Substitutions in a nanobody designed against a DUF86 domain-containing protein

The target is a DUF86 domain-containing protein from unclassified Betaproteobacteria.

Target sequence: MPRRPEELLGDVLAAVAAIRAYTREGKRAFLHNPMARDAVIARILQIGEAVKAAQAGGLELERLAPEVPWPQIAGMRDVLSHQYWRTDPEIVWAVVEKDLKPLAAAIRRIRRRRQPT

Starting nanobody, numbered sequentially along the chain: QVQLQESGGGLVQPGGSLRLSCAASGRTSSLYFMGWFRQAPGKGREFVASITWSSGYTDYTDSVKGRFTISRDNAKNTMYLQMNNLKPEDTATYYCARWKIDGLRFLTRKPDHWGQGTQVTVSS

In silico complex, binder last:
């Protein structure tokens, strides 16, 4: 059985929360902590896989939250195989800084709309 | 506003070399890539190479790996493309480009600034 959209959306929120925990000491600490960088990259990959699976299951994420760059998020595994991602932690931080808060907000909004009031 | 000016194009025989330069004016505090795109007649612009300005990390399209080298001189605000072992299929107008790193959107490879272009022709 494919995983349900609600489970996949929950996985995204959990991964965002984990990244926030790993980055709570700020950018400077992150840039000098290879373990935090590897953990954040792993969670970003999990987000990409969950988004890709949700879209494959028919969830129209681009229509529901057009402010989020869903194609780029869904393609994360292919993107992170490029060398400049793995060796330039400022690019990883730019994703954390710019994309995670809007993503989490969009996911929470979509989940509320899928629940009967 | 950022302005980009290319130079160094020309006519060269197969196997020859050229070095393109791109002088940038204007400054930004944003993270950005600079890079080269090329456009052969009747085709769209295609990515050739990029460099992350702050870190110096580079990326190349497969067809130029091992032959082209992108570099920068931060003090002169100038980017270079050393093109060696040129082939007829490298013939194109080469454009200097810049795009800011704005989260994941930079992966669309859609520059926010372009130069005017410089012609590279590889012909016997």
């Amino acid at each position: 059985m494919p995983r349900r959209p609600e489970e996949l959306l929950g996985d995204v929120l959990a991964a965002v929360a984990a990244i926030r925990a790993y980055t709570r000491e700020g950018k400077r600490a992150f840039l000098h902590n290879p373990m935090a960088r590897d953990a954040v990259i792993a969670r970003i990959l999990q987000i990409g896989e969950a988004v890709k699976a949700a879209q494959a299951g028919g969830l129209e994420l681009e229509r529901l939250a057009p402010e989020v760059p869903w194609p780029q998020i869904a393609g994360m595994r292919d993107v992170l195989s490029h060398q400049y991602w793995r060796t330039d932690p400022e690019i990883v931080w730019a994703v954390v800084e710019k994309d995670l808060k809007p993503l989490a907000a969009a996911i929470r909004r979509i989940r509320r709309r899928r629940q009967p009031t | 506003q950022v302005q980009l000016q290319e130079s160094g194009g020309g006519l060269v025989q197969p196997g020859g070399s050229l070095r393109l330069s791109c002088a940038a004016s204007g400054r930004t505090s944003s993270l950005y890539f600079m890079g080269w795109f090329r456009q052969a007649p009747g085709k769209g612009r295609e990515f050739v190479a990029s460099i992350t300005w702050s870190s110096g990390y580079t990326d190349y399209t497969d067809s130029v790996k091992g032959r082209f080298t992108i570099s920068r001189d931060n003090a002169k605000n100038t980017m270079y493309l050393q093109m060696n072992n040129l082939k007829p299929e490298d013939t194109a107008t080469y454009y200097c480009a810049r795009w800011k790193i704005d989260g994941l959107r930079f992966l669309t490879r859609k520059p926010d600034h372009w130069g005017q272009g410089t012609q590279v022709t590889v012909s016997s």

All structures and binding outcomes here are computed predictions, and none has been measured experimentally.

1. The starting nanobody is the initial reference, and the first design changes its CDR3 residue Gly103 to Leu. The reference cannot be placed reliably on the target, so the glycine has no known partners. The design is predicted to bind worse and is dropped. Its placement is also uncertain, leaving no contacts to explain the result.

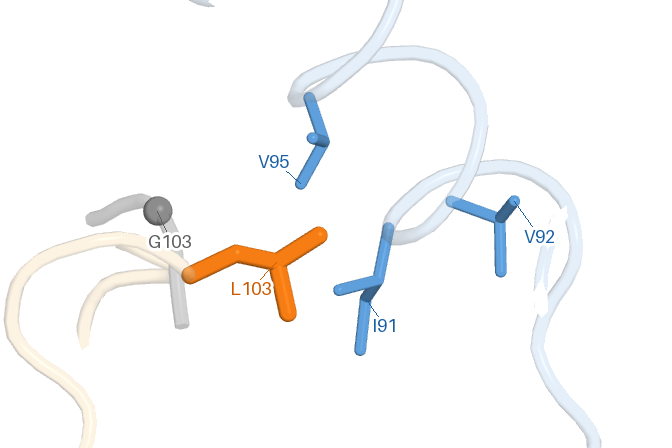
Gly103 to Leu near target Ile91, Val92 and Val95, with the old binder laid onto the new pose (old side chain gray, new orange, target residues blue). Here and below, any dashes link polar atoms that lie close in one sampled model; only those that persist from model to model count as bonds in the text.

2. Three substitutions are made together: Asp59 to Tyr in CDR2, and Asp102 to Trp and Leu104 to Trp in CDR3. None of the old residues has assignable contacts. Predicted binding is worse, and the reference stays. The added aromatic rings yield no dependable binding mode, and their individual effects cannot be separated.

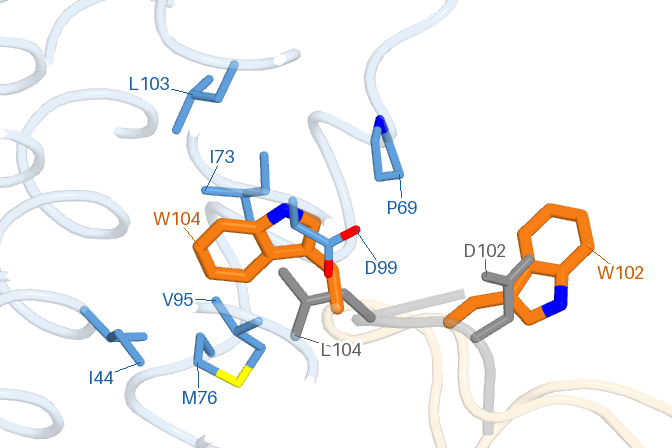
Leu104 to Trp and Asp102 to Trp, with target residues including Pro69, Ile73, Met76, Val95 and Asp99.

3. Another CDR3 substitution, Leu107 to Arg, replaces a hydrophobic residue whose partners are still undefined. This design is also predicted to bind worse and is set aside. The arginine has no trustworthy position against the target, so the cause remains open.

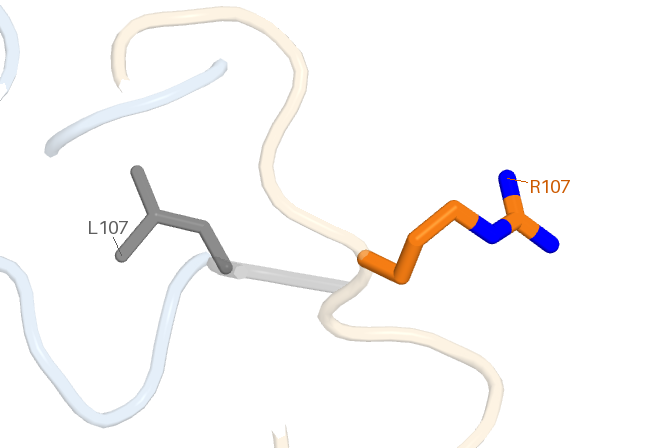
Leu107 to Arg, with the old binder laid onto the new pose and no target residue close enough to draw.

4. In CDR1, Phe33 to Ile exchanges an aromatic ring, again without assignable contacts, for a smaller branched side chain. The design is predicted to bind better and becomes the reference. Ile33 makes no persistent contact with the target. The benefit may therefore be indirect, perhaps through the way the neighboring binder loops settle.

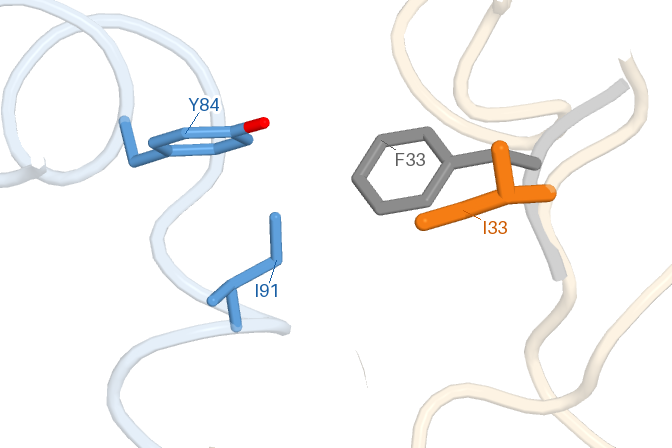
Phe33 to Ile, shown with target Tyr84 and Ile91.

5. Thr108 to Glu puts a negative charge at a CDR3 position that only grazes target Gln72. Predicted binding is better, and Glu108 joins Ile33 in the reference. The glutamate brushes Gln72 just as lightly, so the contacts do not account for the gain.

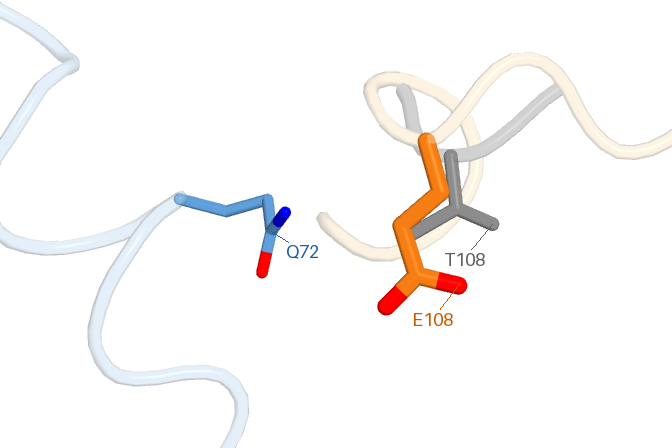
Thr108 to Glu beside target Gln72.

6. Asp102 to Gln neutralizes a CDR3 residue that lies against target Lys98 and forms a salt bridge with it. The design is predicted to bind about as well as the reference, which is retained. Gln102 keeps only a faint contact with the lysine. The salt bridge seems to contribute little, as is common when water competes for both charges.

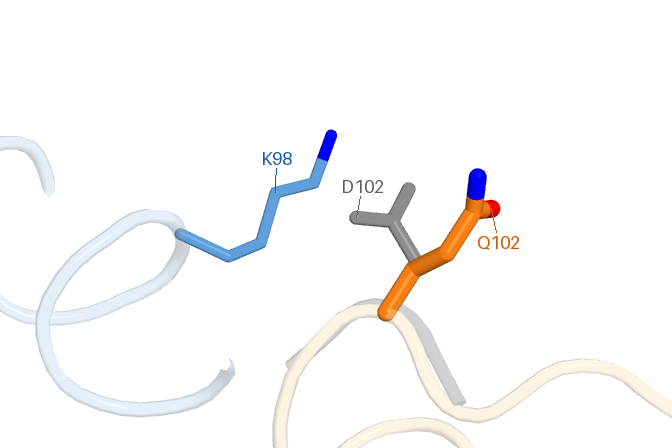
Asp102 to Gln beside target Lys98.

7. This design combines Tyr57 to Ile in CDR2 with Ile101 to Val and Asp102 to Gln in CDR3. In the reference, Tyr57 rests on target Gln83, Ile101 on target Ile91, and Asp102 pairs with target Lys98. The combination is predicted to bind far better, and all three substitutions are carried forward. Ile57 contacts target Gln83, Tyr84 and Thr87, Val101 stays on Ile91, and Gln102 hardly reaches Lys98. Elsewhere, binder Leu31, Thr52 and Asp59 gain packing against target Ile91, Tyr84 and Leu80, respectively, while binder Ser54 loses a hydrogen bond to target Asp88. Smaller side chains may let the loops sit closer to the helical surface. Gln102 alone made little difference in design 6, which points toward positions 57 and 101 without distinguishing between them.

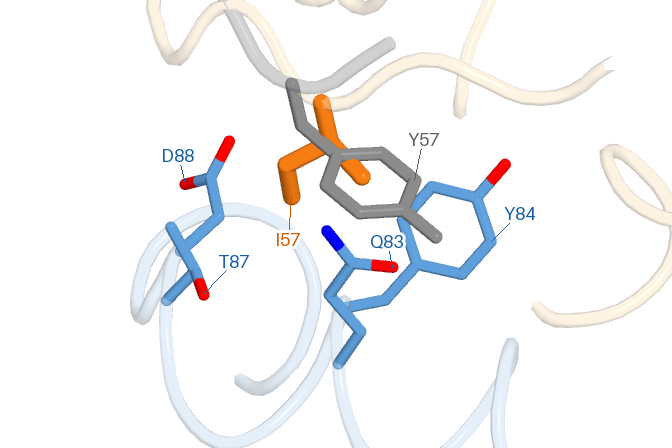
Tyr57 to Ile among target Gln83, Tyr84, Thr87 and Asp88.

8. Leu31 to Asp alters a CDR1 residue that lies across target Glu90 and Ile91. The result is a design predicted to bind far worse, and the leucine is kept. Asp31 brings its negative charge close to that of Glu90. Loss of the hydrophobic contact with Ile91, compounded by repulsion, is the likely cost.

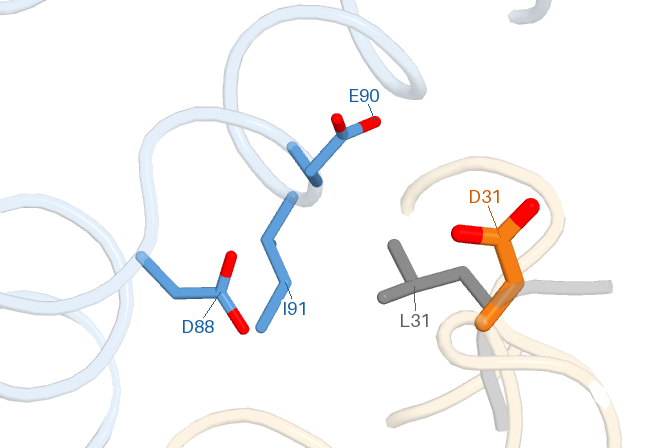
Leu31 to Asp near target Asp88, Glu90 and Ile91.

9. Gly103 to Ser adds a small side chain where CDR3 skims target Ala94, Val95, Lys98 and Asp99. Binding is predicted to be far worse, so the reference stands. The nanobody no longer has a well-defined position on the target. The loop may pass too close to the helix to fit a side chain, or may need a backbone conformation favored by glycine. Either would also fit the leucine result in design 1.

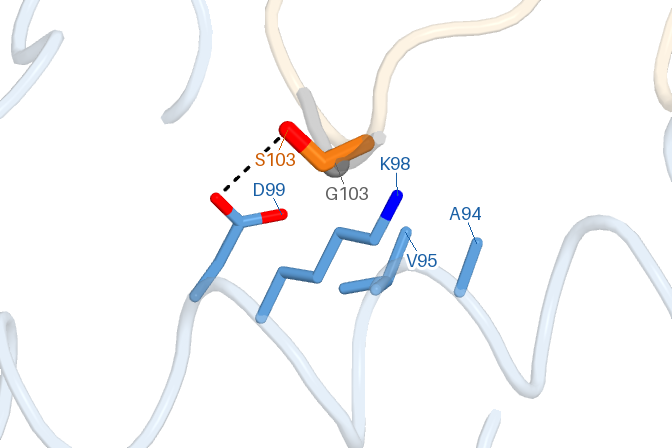
Gly103 to Ser alongside target Ala94, Val95, Lys98 and Asp99.

10. Ser50 to Glu in CDR2 is combined with Leu107 to Val and Arg109 to Met in CDR3. Ser50 lightly touches target Tyr84, Leu107 nestles against target Gln72 and Tyr84, and Arg109 grazes target Leu80. The design is predicted to bind far worse, and none of the substitutions is kept. Its binding mode is uncertain. A shorter side chain at 107 or a new charge near Tyr84 could disturb the packing, but no single change can be blamed.

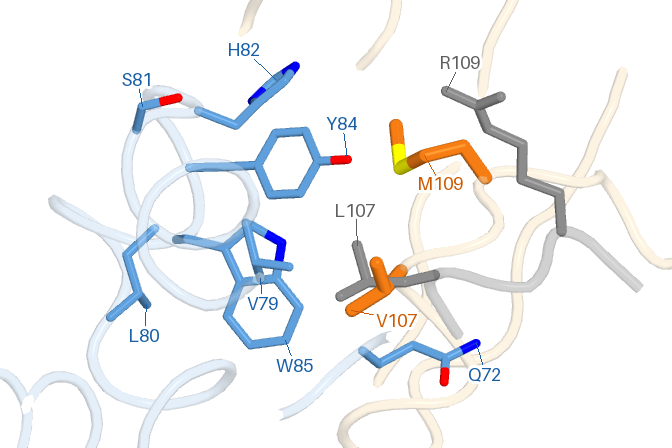
Leu107 to Val and Arg109 to Met, with target residues including Gln72, Val79, Leu80, Tyr84 and Trp85.

11. Gln102 to Val places a hydrophobic residue at the CDR3 site that just reaches target Lys98. This design is predicted to bind worse, and glutamine remains. Val102 actually makes fuller contact with the lysine, so packing does not explain the loss. Since Asp and Gln performed alike, the position may prefer a polar residue, or the branching of valine near the backbone may strain the loop.

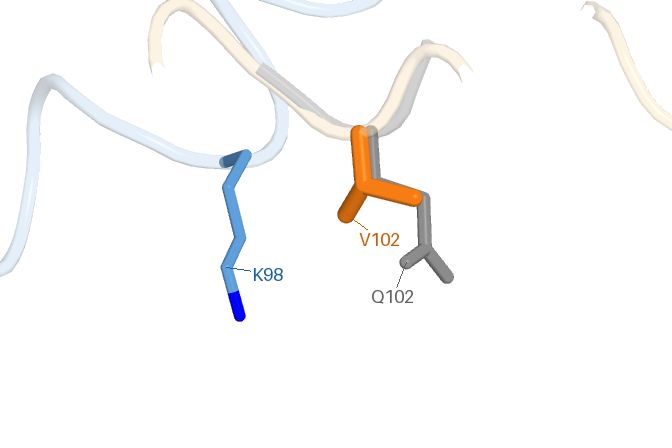
Gln102 to Val beside target Lys98.

12. Phe106 to Ile removes a CDR3 aromatic ring that sits against target Tyr84 and Ile91. Predicted binding is far worse, and the substitution is discarded. Ile106 holds no lasting contact with the target. Binder Leu31 also loses its packing on target Ile91, binder Ser55 on target Asp88, and binder Ile57 on target Tyr84. New contacts, from Ile57 to Asp88 and from binder Leu107 to target Val79, evidently do not compensate. The ring probably fills a space that isoleucine cannot, steadying all three loops.

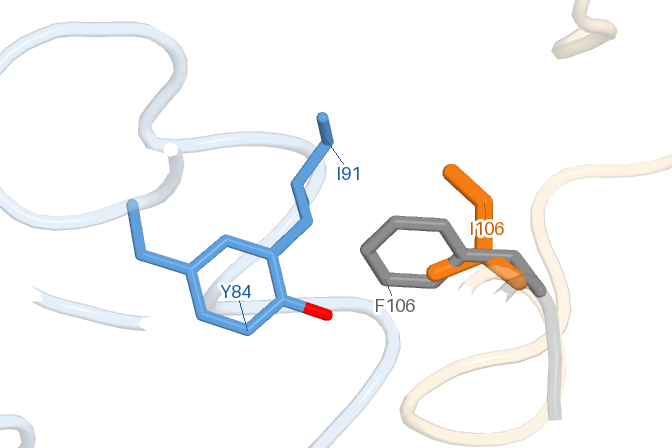
Phe106 to Ile near target Tyr84 and Ile91.

13. Arg105 to Leu replaces a CDR3 residue that hydrogen-bonds to the backbone of target Glu67 and lies along Pro69, both in a target loop. The design is predicted to bind far worse, leaving the reference unchanged. It cannot be placed with any certainty. Leucine is shorter and has no side-chain hydrogen-bond donor, so it probably cannot tether CDR3 to this loop.

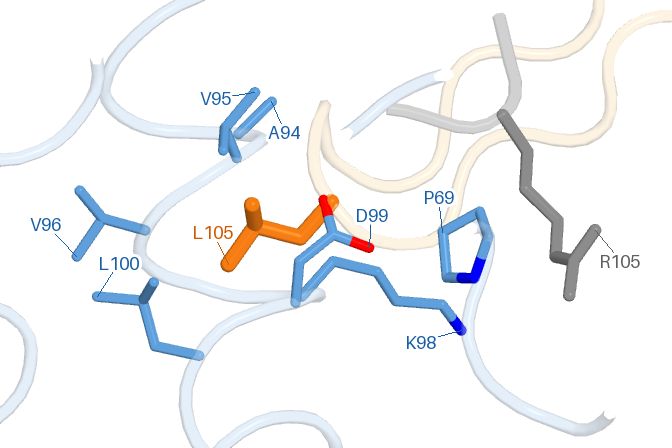
Arg105 to Leu, with the variant laid onto the earlier design's pose and target residues including Pro69, Val95, Lys98 and Asp99.

14. Leu31 to Glu tests a longer acidic side chain at the CDR1 contact with target Glu90 and Ile91. It too is predicted to bind far worse and is not adopted. Glu31 finds no stable partner, and binder Glu108 loses the packing it has on target Gln72 in the reference. Together with design 8, this suggests that the site needs its hydrophobic contact and tolerates an acid poorly at either length.

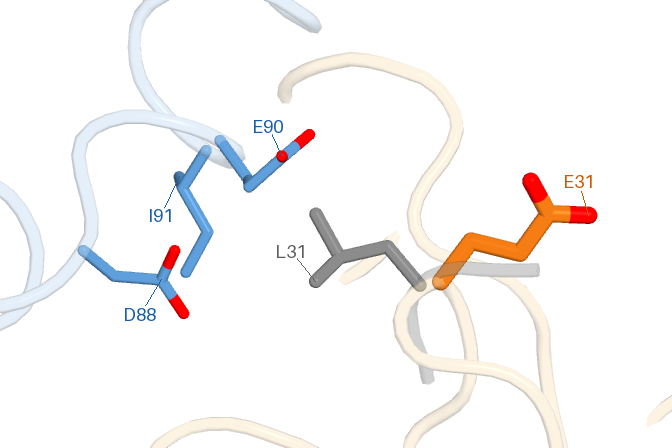
Leu31 to Glu near target Asp88, Glu90 and Ile91.

15. Ile57 to Ser shrinks the CDR2 side chain that spans target Gln83, Tyr84 and Thr87. The prediction is for far worse binding, so isoleucine stays. Ser57 retains only Tyr84. Binder Thr52 and Leu107 both come away from that tyrosine, and binder Asp59 leaves target Leu80, although Leu107 picks up target Val79. Serine is probably too small and polar to support this patch. With design 7, this suggests that a medium-sized hydrophobic side chain suits the position.

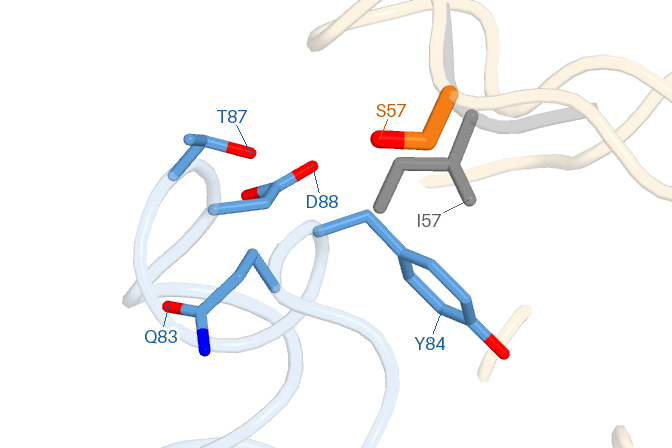
Ile57 to Ser among target Gln83, Tyr84, Thr87 and Asp88.

The best design overall is design 7, which carries Phe33 to Ile, Tyr57 to Ile, Ile101 to Val, Asp102 to Gln and Thr108 to Glu. It is predicted to bind far better than the starting nanobody, and its interface is modelled with confidence.

Final sequence: QVQLQESGGGLVQPGGSLRLSCAASGRTSSLYIMGWFRQAPGKGREFVASITWSSGITDYTDSVKGRFTISRDNAKNTMYLQMNNLKPEDTATYYCARWKVQGLRFLERKPDHWGQGTQVTVSS

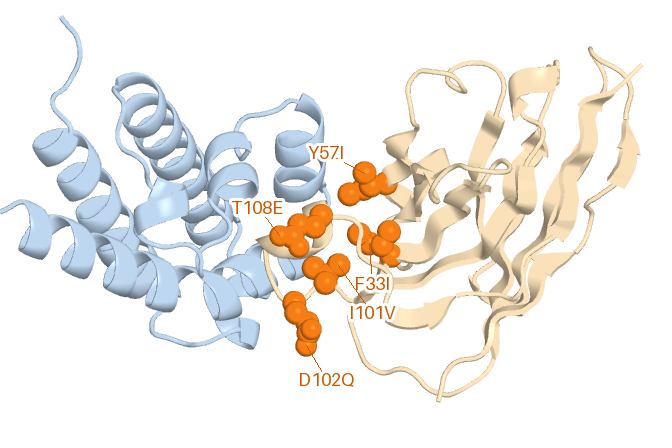
The whole final complex, with the target pale blue, the binder pale orange and the side chains that differ from the start as orange spheres.

The predictions favor close, largely hydrophobic packing around target Tyr84 and Ile91. On the binder, this means an aromatic ring at 106 that meets both, leucine at 31 against Ile91, and a branched hydrophobic residue such as isoleucine at 57 against Tyr84. Binder Thr52, Val101 and Leu107 complete this patch. Binder Leu104 contacts target Gln72, Ile73, Met76, Trp85, Val95 and Asp99, and its backbone hydrogen-bonds to Asp99, although it was never varied alone.

The favored CDR3 also keeps glycine at 103, a long hydrogen-bond donor such as arginine at 105 to reach the target Glu67 backbone, and a polar residue at 102, where a salt bridge to target Lys98 appears dispensable. Binder Ser55 hydrogen-bonds to target Asp88, but its importance is untested. Ile33 and Glu108 improve predicted binding for reasons the contacts leave unclear. The predictions disfavor acidic residues at binder position 31 near target Glu90, adding a side chain at 103, valine at 102, and trimming the side chains at 57, 105 or 106.